The target was an SRPBCC family protein from Bacteroidota: MSIANYESRQSKVDCSAEDIYFFVTDIRNFERFIPPDTFTDINIDRDVCSFRVNMLGEVIIRLTEKFFPNKVVFSGSARQINDFSLILNILSRGADKAEVKVDLSADMNPFLKMVADEPIRYFLAKLIEEIESFKGWKDRHQDK

The starting design was a 63-residue minibinder: HFPSFFLLIAKLLKILQTASEAVEEIEKKAKDNDDEDEIEELYKELMKLAKKLLREFEEDDKD

Predicted structure:
């Protein structure tokens, strides 16, 4: 068993590093993107969310580390899977410009790594595309 | 609209869970088996699974 590390390409985002950071460090900001027909038992707070997915079971995502405004770390937990980390690296490129890279880190044996390697790379590629296209970084959760 | 971040995460986790279960089964068979031809067939099954899981991920991304 060893730590496997994966990284995305850099994305270019027309948003300040600070606004990206404030959006991703409150998990409630993602609530509107949860498909209600697919996920059940949804519980969302600022630094943790959990939900149930058919045949997968309970998933827990935790905000575990914050380093304003350049780094945010989430851990994911699910049945029969070692915990994994998603690391967002946010680099300011100006008042309304930033670059984002996402890394994934997980403990996997060589056989699991062989099966999972391409799916993980595909996941990161799709995630970075969504980050580049997302325009709602300033639409943060309001407590009323 | 694009796929939500949560759908991508859920799909990855389903793949990892499926892969972990398959690998555990193969490791059990390989541990109890000294037949090199049978062990090679288990590796071939694992590679087939890897390709299937990636195709399913890619196809669910289409309109």
């Amino acid at each position: 068993m060893s730590i496997a590390n994966y990284e995305s390409r850099q994305s270019k985002v027309d948003c300040s590093a600070e606004d990206i950071y404030f959006f991703v460090t409150d998990i409630r900001n993602f609530e509107r993107f949860i498909p209600p027909d697919t996920f059940t038992d949804i519980n969302i707070d600022r630094d943790v969310c959990s939900f149930r997915v058919n045949m997968l079971g309970e998933v827990i995502i935790r905000l575990t580390e914050k380093f304003f405004p350049n780094k945010v770390v989430f851990s994911g937990s699910a049945r029969q899977i070692n915990d994994f980390s998603l690391i967002l690296n946010i680099l300011s490129r100006g008042a309304d410009k930033a670059e984002v890279k996402v890394d994934l880190s997980a403990d996997m044996n060589p056989f699991l790594k062989m099966v999972a390697d391409e799916p993980i790379r595909y996941f990161l590629a799709k995630l970075i595309e969504e980050i580049e296209s997302f325009k709602g970084w300033k639409d943060r959760h309001q407590d009323k | 609209h694009f796929p939500s971040f949560f759908l991508l995460i859920a799909k990855l986790l389903k793949i990892l869970q499926t892969a972990s279960e398959a690998v555990e089964e193969i490791e059990k068979k390989a541990k109890d088996n000294d037949d090199e031809d049978e062990i090679e067939e288990l590796y071939k099954e694992l590679m087939k699974l890897a390709k299937k899981l990636l195709r399913e991920f890619e196809e669910d991304d289409k309109d």

All structures and binding changes described here were computed, not measured.

## Variant 1: F2Y, L12P, E21D, L46F

The starting design was the first template, the best design so far against which a variant was judged. Its loop residue F2 touched target E130 and F134. In helix 1, L12 lay against target I120 and F123, and E21 against Q80; in helix 2, L46 met target F111 and V115.

Predicted binding worsened greatly. Y2 made no stable contact, and P12 shifted toward target F84 and L104, although D21 formed a salt bridge with target R79 and F46 added M114. Proline lacks the backbone NH that a helix needs, making L12P a plausible but unproven cause.

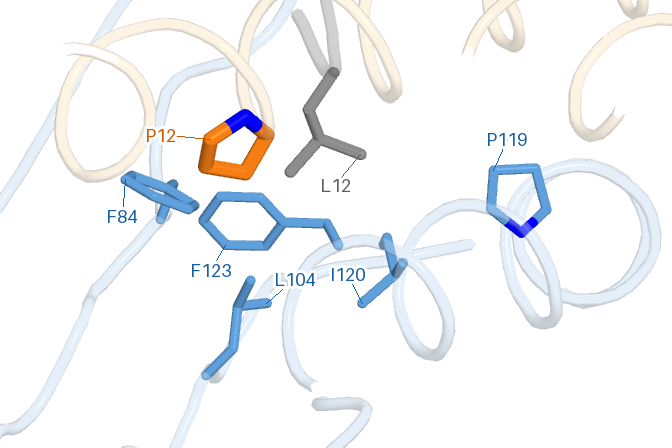
L12P near target F84, L104 and F123, with the old side chain gray, the new one orange and target residues blue. Throughout, dashed lines are the polar contacts of just the one model drawn; the discussion ignores those that don't recur across predictions.

## Variant 2: S4I, A10F, L12M, F57L

In helix 1, S4 grazed target E130, A10 touched F39 and V53, and L12 touched I120 and F123. In helix 2, F57 covered target P119, Y122 and F123.

These mutations were expected to make binding much weaker. I4 found no lasting partner, F10 reached the same residues as alanine, M12 traded target I120 for F84 and L104, and L57 lost target F123. Crowding at position 10 or poorer coverage of the target helix may have been responsible.

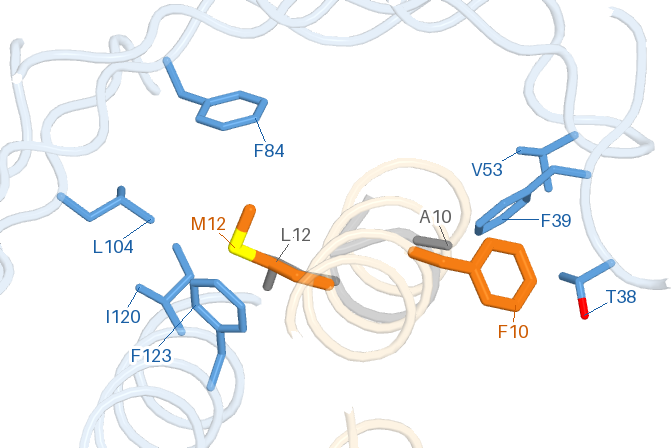
L12M and A10F with target F39, V53, F84, I120 and F123.

## Variant 3: P3E, L16A, S20N, V23Y

All four positions lay in helix 1. P3 brushed target E130, L16 touched I81, A116 and I120, S20 hydrogen-bonded to the backbone of target Q80, and V23 met target F111.

Against the template, this variant was predicted to be a better binder, and all four mutations were carried forward. E3 touched target P35, and A16 sat against target I81 and L112. N20 kept the backbone bond and added another to target N109, while Y23 covered both N109 and F111. The asparagine amide and tyrosine ring may have suited this partly polar patch, though no mutation was tested alone.

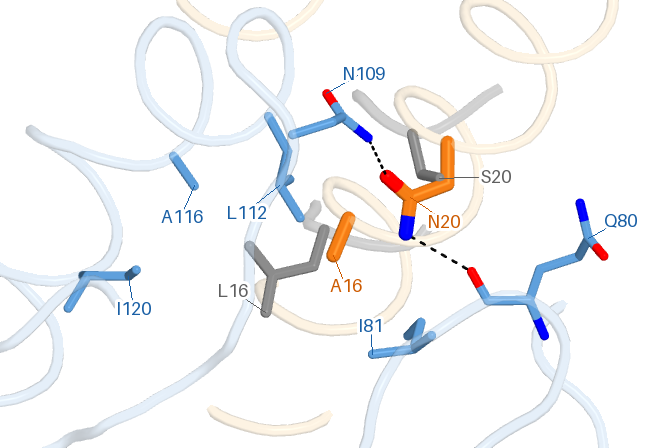
L16A and S20N with target Q80, I81, N109 and L112.

## Variant 4: K14Y

K14, in helix 1, hydrogen-bonded to the backbone of target N54 and leaned on target L56.

The computed result was essentially no change, so the template stayed. Y14 kept the L56 contact without the hydrogen bond, and binder A10 lost target F39 and V53. The lysine's bond was apparently dispensable, with either a ring or a long aliphatic stem able to cover the leucine.

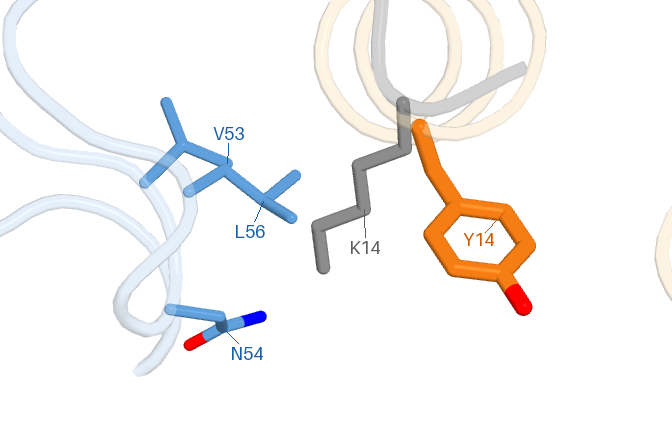
K14Y beside target V53, N54 and L56.

## Variant 5: L13T, K14N, A19I, E24K

Along helix 1, L13 sat among target L56, V59, I81 and F84, and K14 met target N54 and L56. A19 touched target F111, while E24 had no regular partner.

Modelled binding fell sharply. T13 touched only target A78, N14 retained L56, I19 added target V115, and K24 remained free. The likeliest cause was L13T, since a short, polar threonine would fill that hydrophobic pocket poorly, but the other mutations could have contributed.

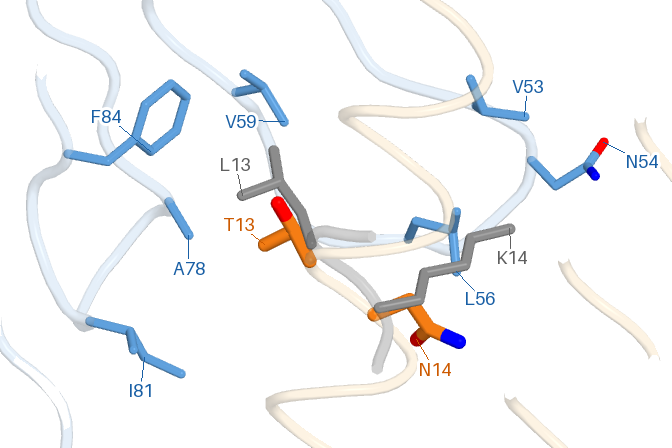
L13T and K14N with target N54, L56, V59, A78, I81 and F84.

## Variant 6: F2K

In the template, loop residue F2 nestled against target F30, F33, E130, I131 and F134.

Lysine here was expected to make binding weaker, and the mutation was not kept. K2 made no persistent contact, even with the oppositely charged target E130. This mostly aromatic and aliphatic patch probably needed a nonpolar partner.

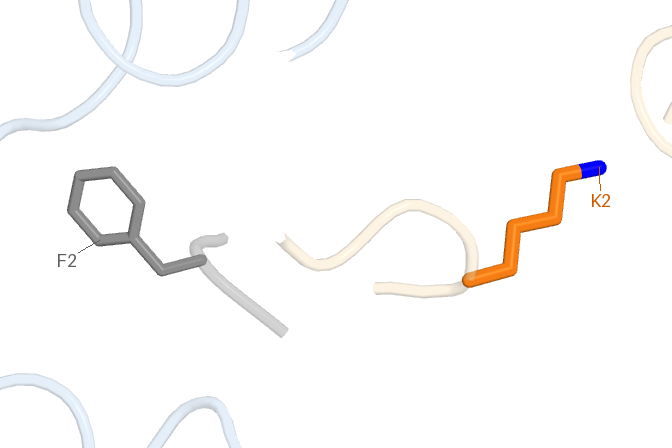
F2K, with the old binder overlaid on the new pose.

## Variant 7: D61V

D61, near the end of helix 2, rested on target Y122.

D61V was predicted to leave a better binder than the template, and it was carried forward. V61 touched the same tyrosine, and binder F5 lost target L86, so the contacts alone did not explain the gain. A nonpolar side chain may simply have suited the ring better than a carboxylate, which is costly to shield from water.

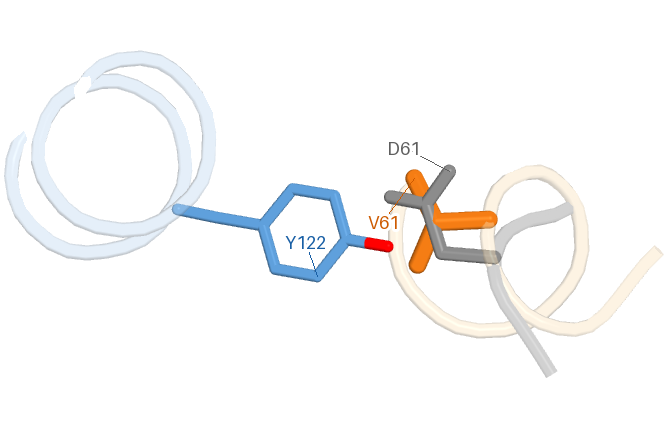
D61V beside target Y122.

## Variant 8: L8M, A16V, L49V, F57W

In helix 1, L8 touched target Y122, F123 and K126, and A16 touched I81 and L112. In helix 2, L49 met target F111, and F57 met P119 and Y122.

The prediction was a large regression from the template. M8 lost target Y122 and V49 lost F111, while V16 kept its partners and W57 added target F123. Binder N20 also lost its bond to target N109. The larger valine and tryptophan may have nudged the helices out of their fit.

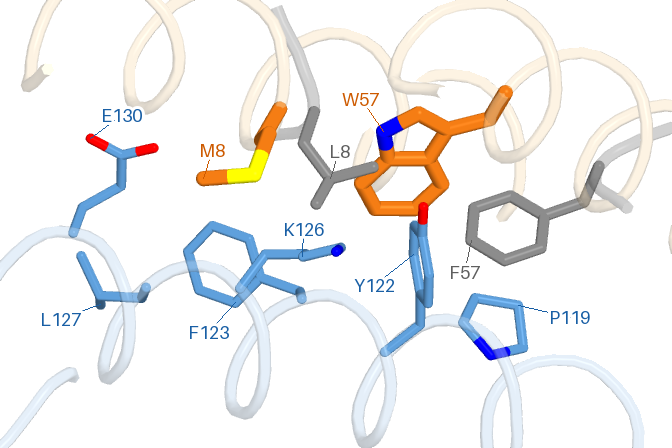
L8M and F57W with target P119, Y122, F123 and K126.

## Variant 9: E58Y

E58, in helix 2, lay close to the like charge of target E118.

Predicted binding held steady with E58Y, which was not adopted. Y58 lay against target E118 and hydrogen-bonded to it. Although this looked like better chemistry, water may already have softened the repulsion and competed with the new bond.

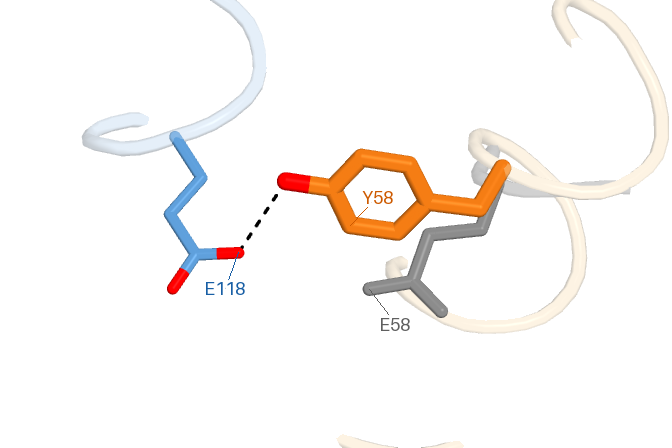
E58Y beside target E118.

## Variant 10: F6E, L8D, L12P, E58K

In helix 1, F6 sat among target F30, F33, I34 and F39, L8 touched Y122, F123 and K126, and L12 touched P119, I120 and F123. In helix 2, E58 lay near target E118.

The combination was expected to make binding weaker. E6 and D8 had no stable contacts, P12 kept only target P119, and K58 hardly reached E118. Binder F2 also lost target I131 and F134. Putting charges and a proline on the hydrophobic face probably undid its packing, though the contacts did not explain why the predicted loss was not larger.

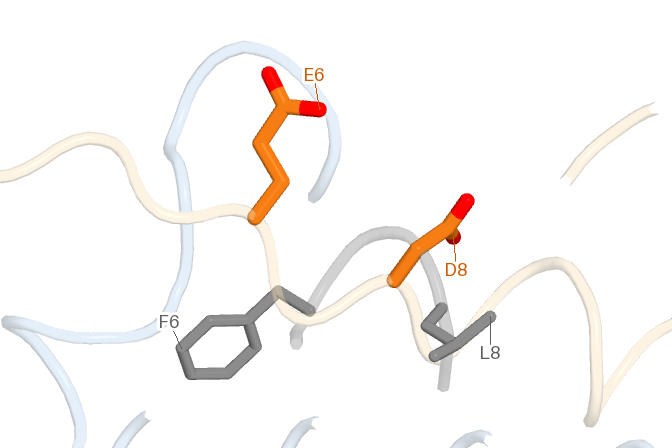
F6E and L8D, with the old binder overlaid on the new pose.

## Variant 11: F6M, I9L, K14P, A50L

In helix 1, F6 touched target F30, F33, I34 and F39, I9 touched F84 and F123, and K14 touched L56. A50, in helix 2, met target F111.

This variant was predicted to be a much poorer binder than the template. M6 touched only target P35 and F39, L9 lost F84, and P14 scarcely met the target, while L50 kept F111. Binder L12 and L13 lost contacts too. A proline in mid-helix and the missing ring at position 6 were both plausible causes.

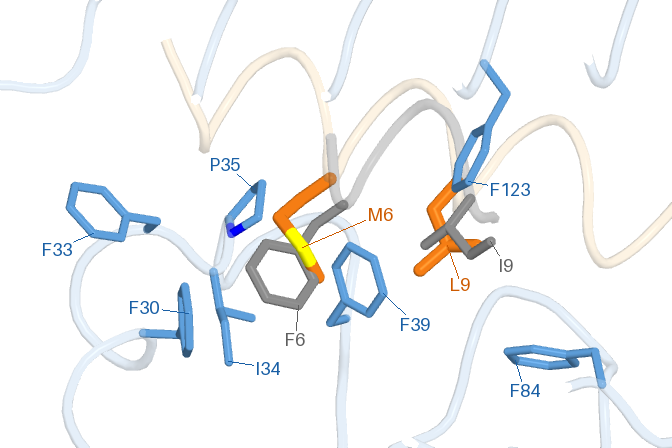
F6M and I9L with target F30, F33, I34, F39, F84 and F123.

## Variant 12: F2I, Q17W, E21H, Y23E

Loop residue F2 touched target F33, E130, I131 and F134. In helix 1, Q17 hydrogen-bonded to the backbones of target L56 and R79 and to the R79 side chain, and also touched I81. E21 formed a salt bridge with target R79, and Y23 covered target N109 and F111.

The computed outcome was a severe regression. The binder could not be placed reliably on the target, so no new contacts could be read. Altering several separate points of attachment at once may have been too much.

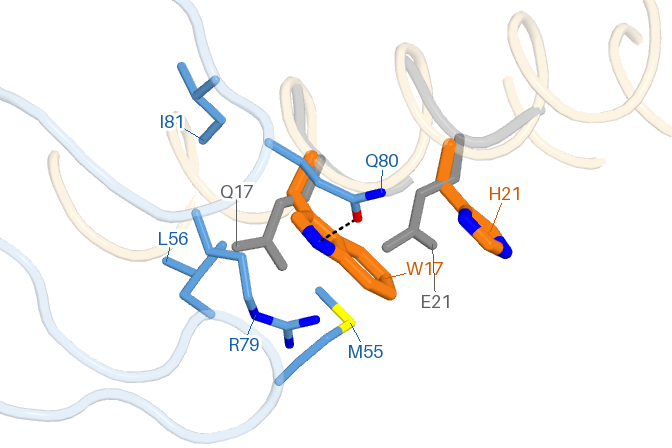
Q17W and E21H with target L56, R79, Q80 and I81.

## Variant 13: F2R

Loop residue F2 again began against target F33, E130, I131 and F134.

Modelled binding worsened greatly with F2R. R2 only skimmed target E130, and binder S4 lost its hydrogen bond to that glutamate. As with lysine, a positive charge seemed unable to replace the ring's nonpolar packing.

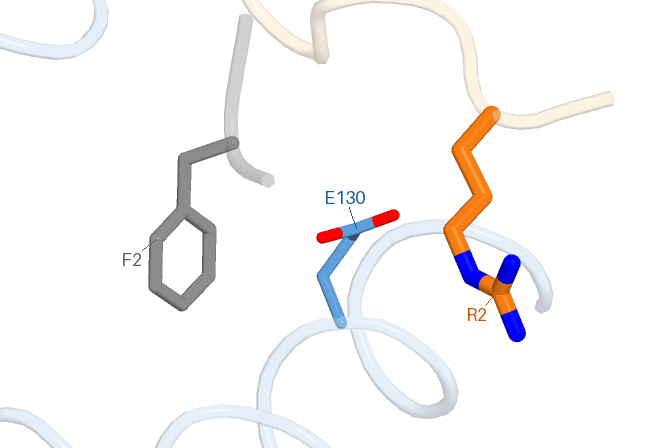
F2R near target E130, with the old binder overlaid on the new pose.

## Variant 14: A16D, Q17T, L46Q, E58D

In helix 1, A16 touched target I81 and L112, and Q17 bonded to target L56 and R79. In helix 2, L46 met target F111, and E58 lay near E118.

These mutations were expected to make binding far weaker. D16 barely reached target L112, and T17 touched R79 without hydrogen bonds. Q46 and D58 kept their neighbors, but binder L13 lost target I81 and binder N20 lost its bond to Q80. A charge facing hydrophobic residues at position 16 may have pushed this stretch away.

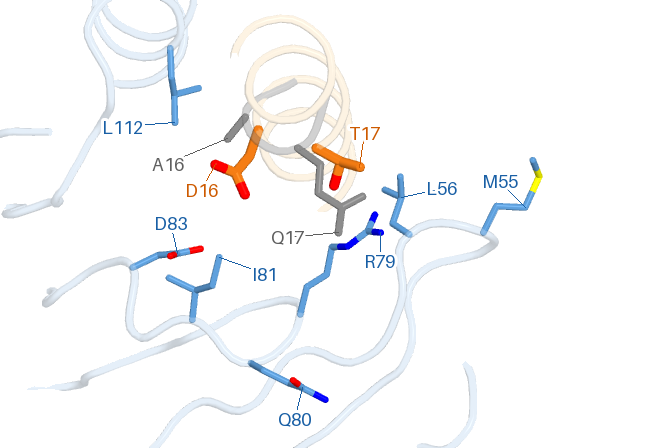
Q17T and A16D with target L56, R79, Q80, I81 and L112.

## Variant 15: Q17S

Q17, in helix 1, touched target I81 and bonded to the target's L56 backbone and to R79 through both backbone and side chain.

Q17S was predicted to leave binding about unchanged, and the template stayed. S17 preserved just the R79 backbone bond and the I81 contact. Glutamine's full network was apparently unnecessary, which also cautioned against blaming Q17T alone in variant 14.

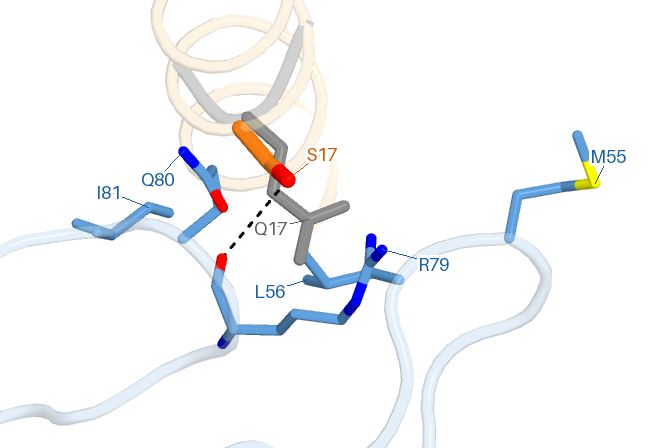
Q17S with target L56, R79 and I81.

## Variant 16: H1L

H1, in the binder's opening loop, lightly brushed target F33, E130 and S133.

The prediction was a regression from the template. L1 settled against target F134, and binder F5 gained target L86. These contacts did not account for the loss, but they showed that added hydrophobic contact need not improve a prediction.

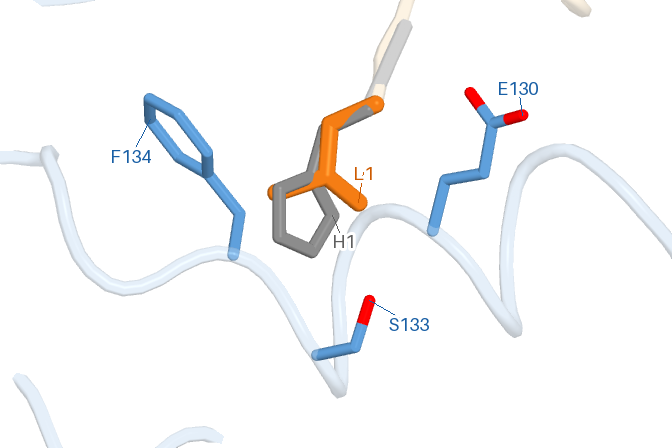
H1L with target E130, S133 and F134.

## What the predictions favored

The best design overall was variant 7, carrying P3E, L16A, S20N, V23Y and D61V: HFESFFLLIAKLLKIAQTANEAYEEIEKKAKDNDDEDEIEELYKELMKLAKKLLREFEEDVKD

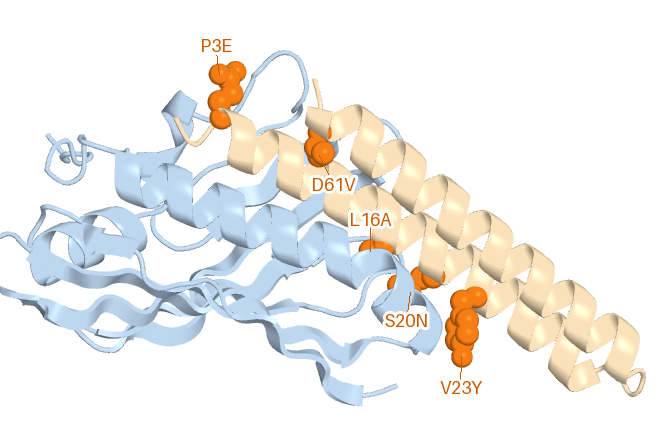
The final complex, with the target pale blue, the binder pale orange and the mutated side chains as orange spheres.

The predictions favored an unbroken first helix with a hydrophobic face. Binder F2 and F6 supplied rings to the target patch around F33, F39 and F134. Binder L8, I9 and L12 covered target F123, and binder L13 filled the pocket of target L56, V59, I81 and F84. Of these positions, only 2 was tested alone.

Farther along, the favored binder combination was a small residue at 16, asparagine at 20 bonding to target Q80 and N109, and tyrosine at 23 over target F111. Helix 2 added nonpolar cover for target F111 and Y122, with valine preferred to aspartate at binder position 61. Binder position 14 tolerated tyrosine, 17 serine and 58 tyrosine, none with a predicted gain.

The predictions argued against a positive charge at binder position 2 and leucine at 1. Less directly, from combined mutations, they discouraged prolines within helix 1, charges at 6, 8 or 16, and a small polar residue at 13.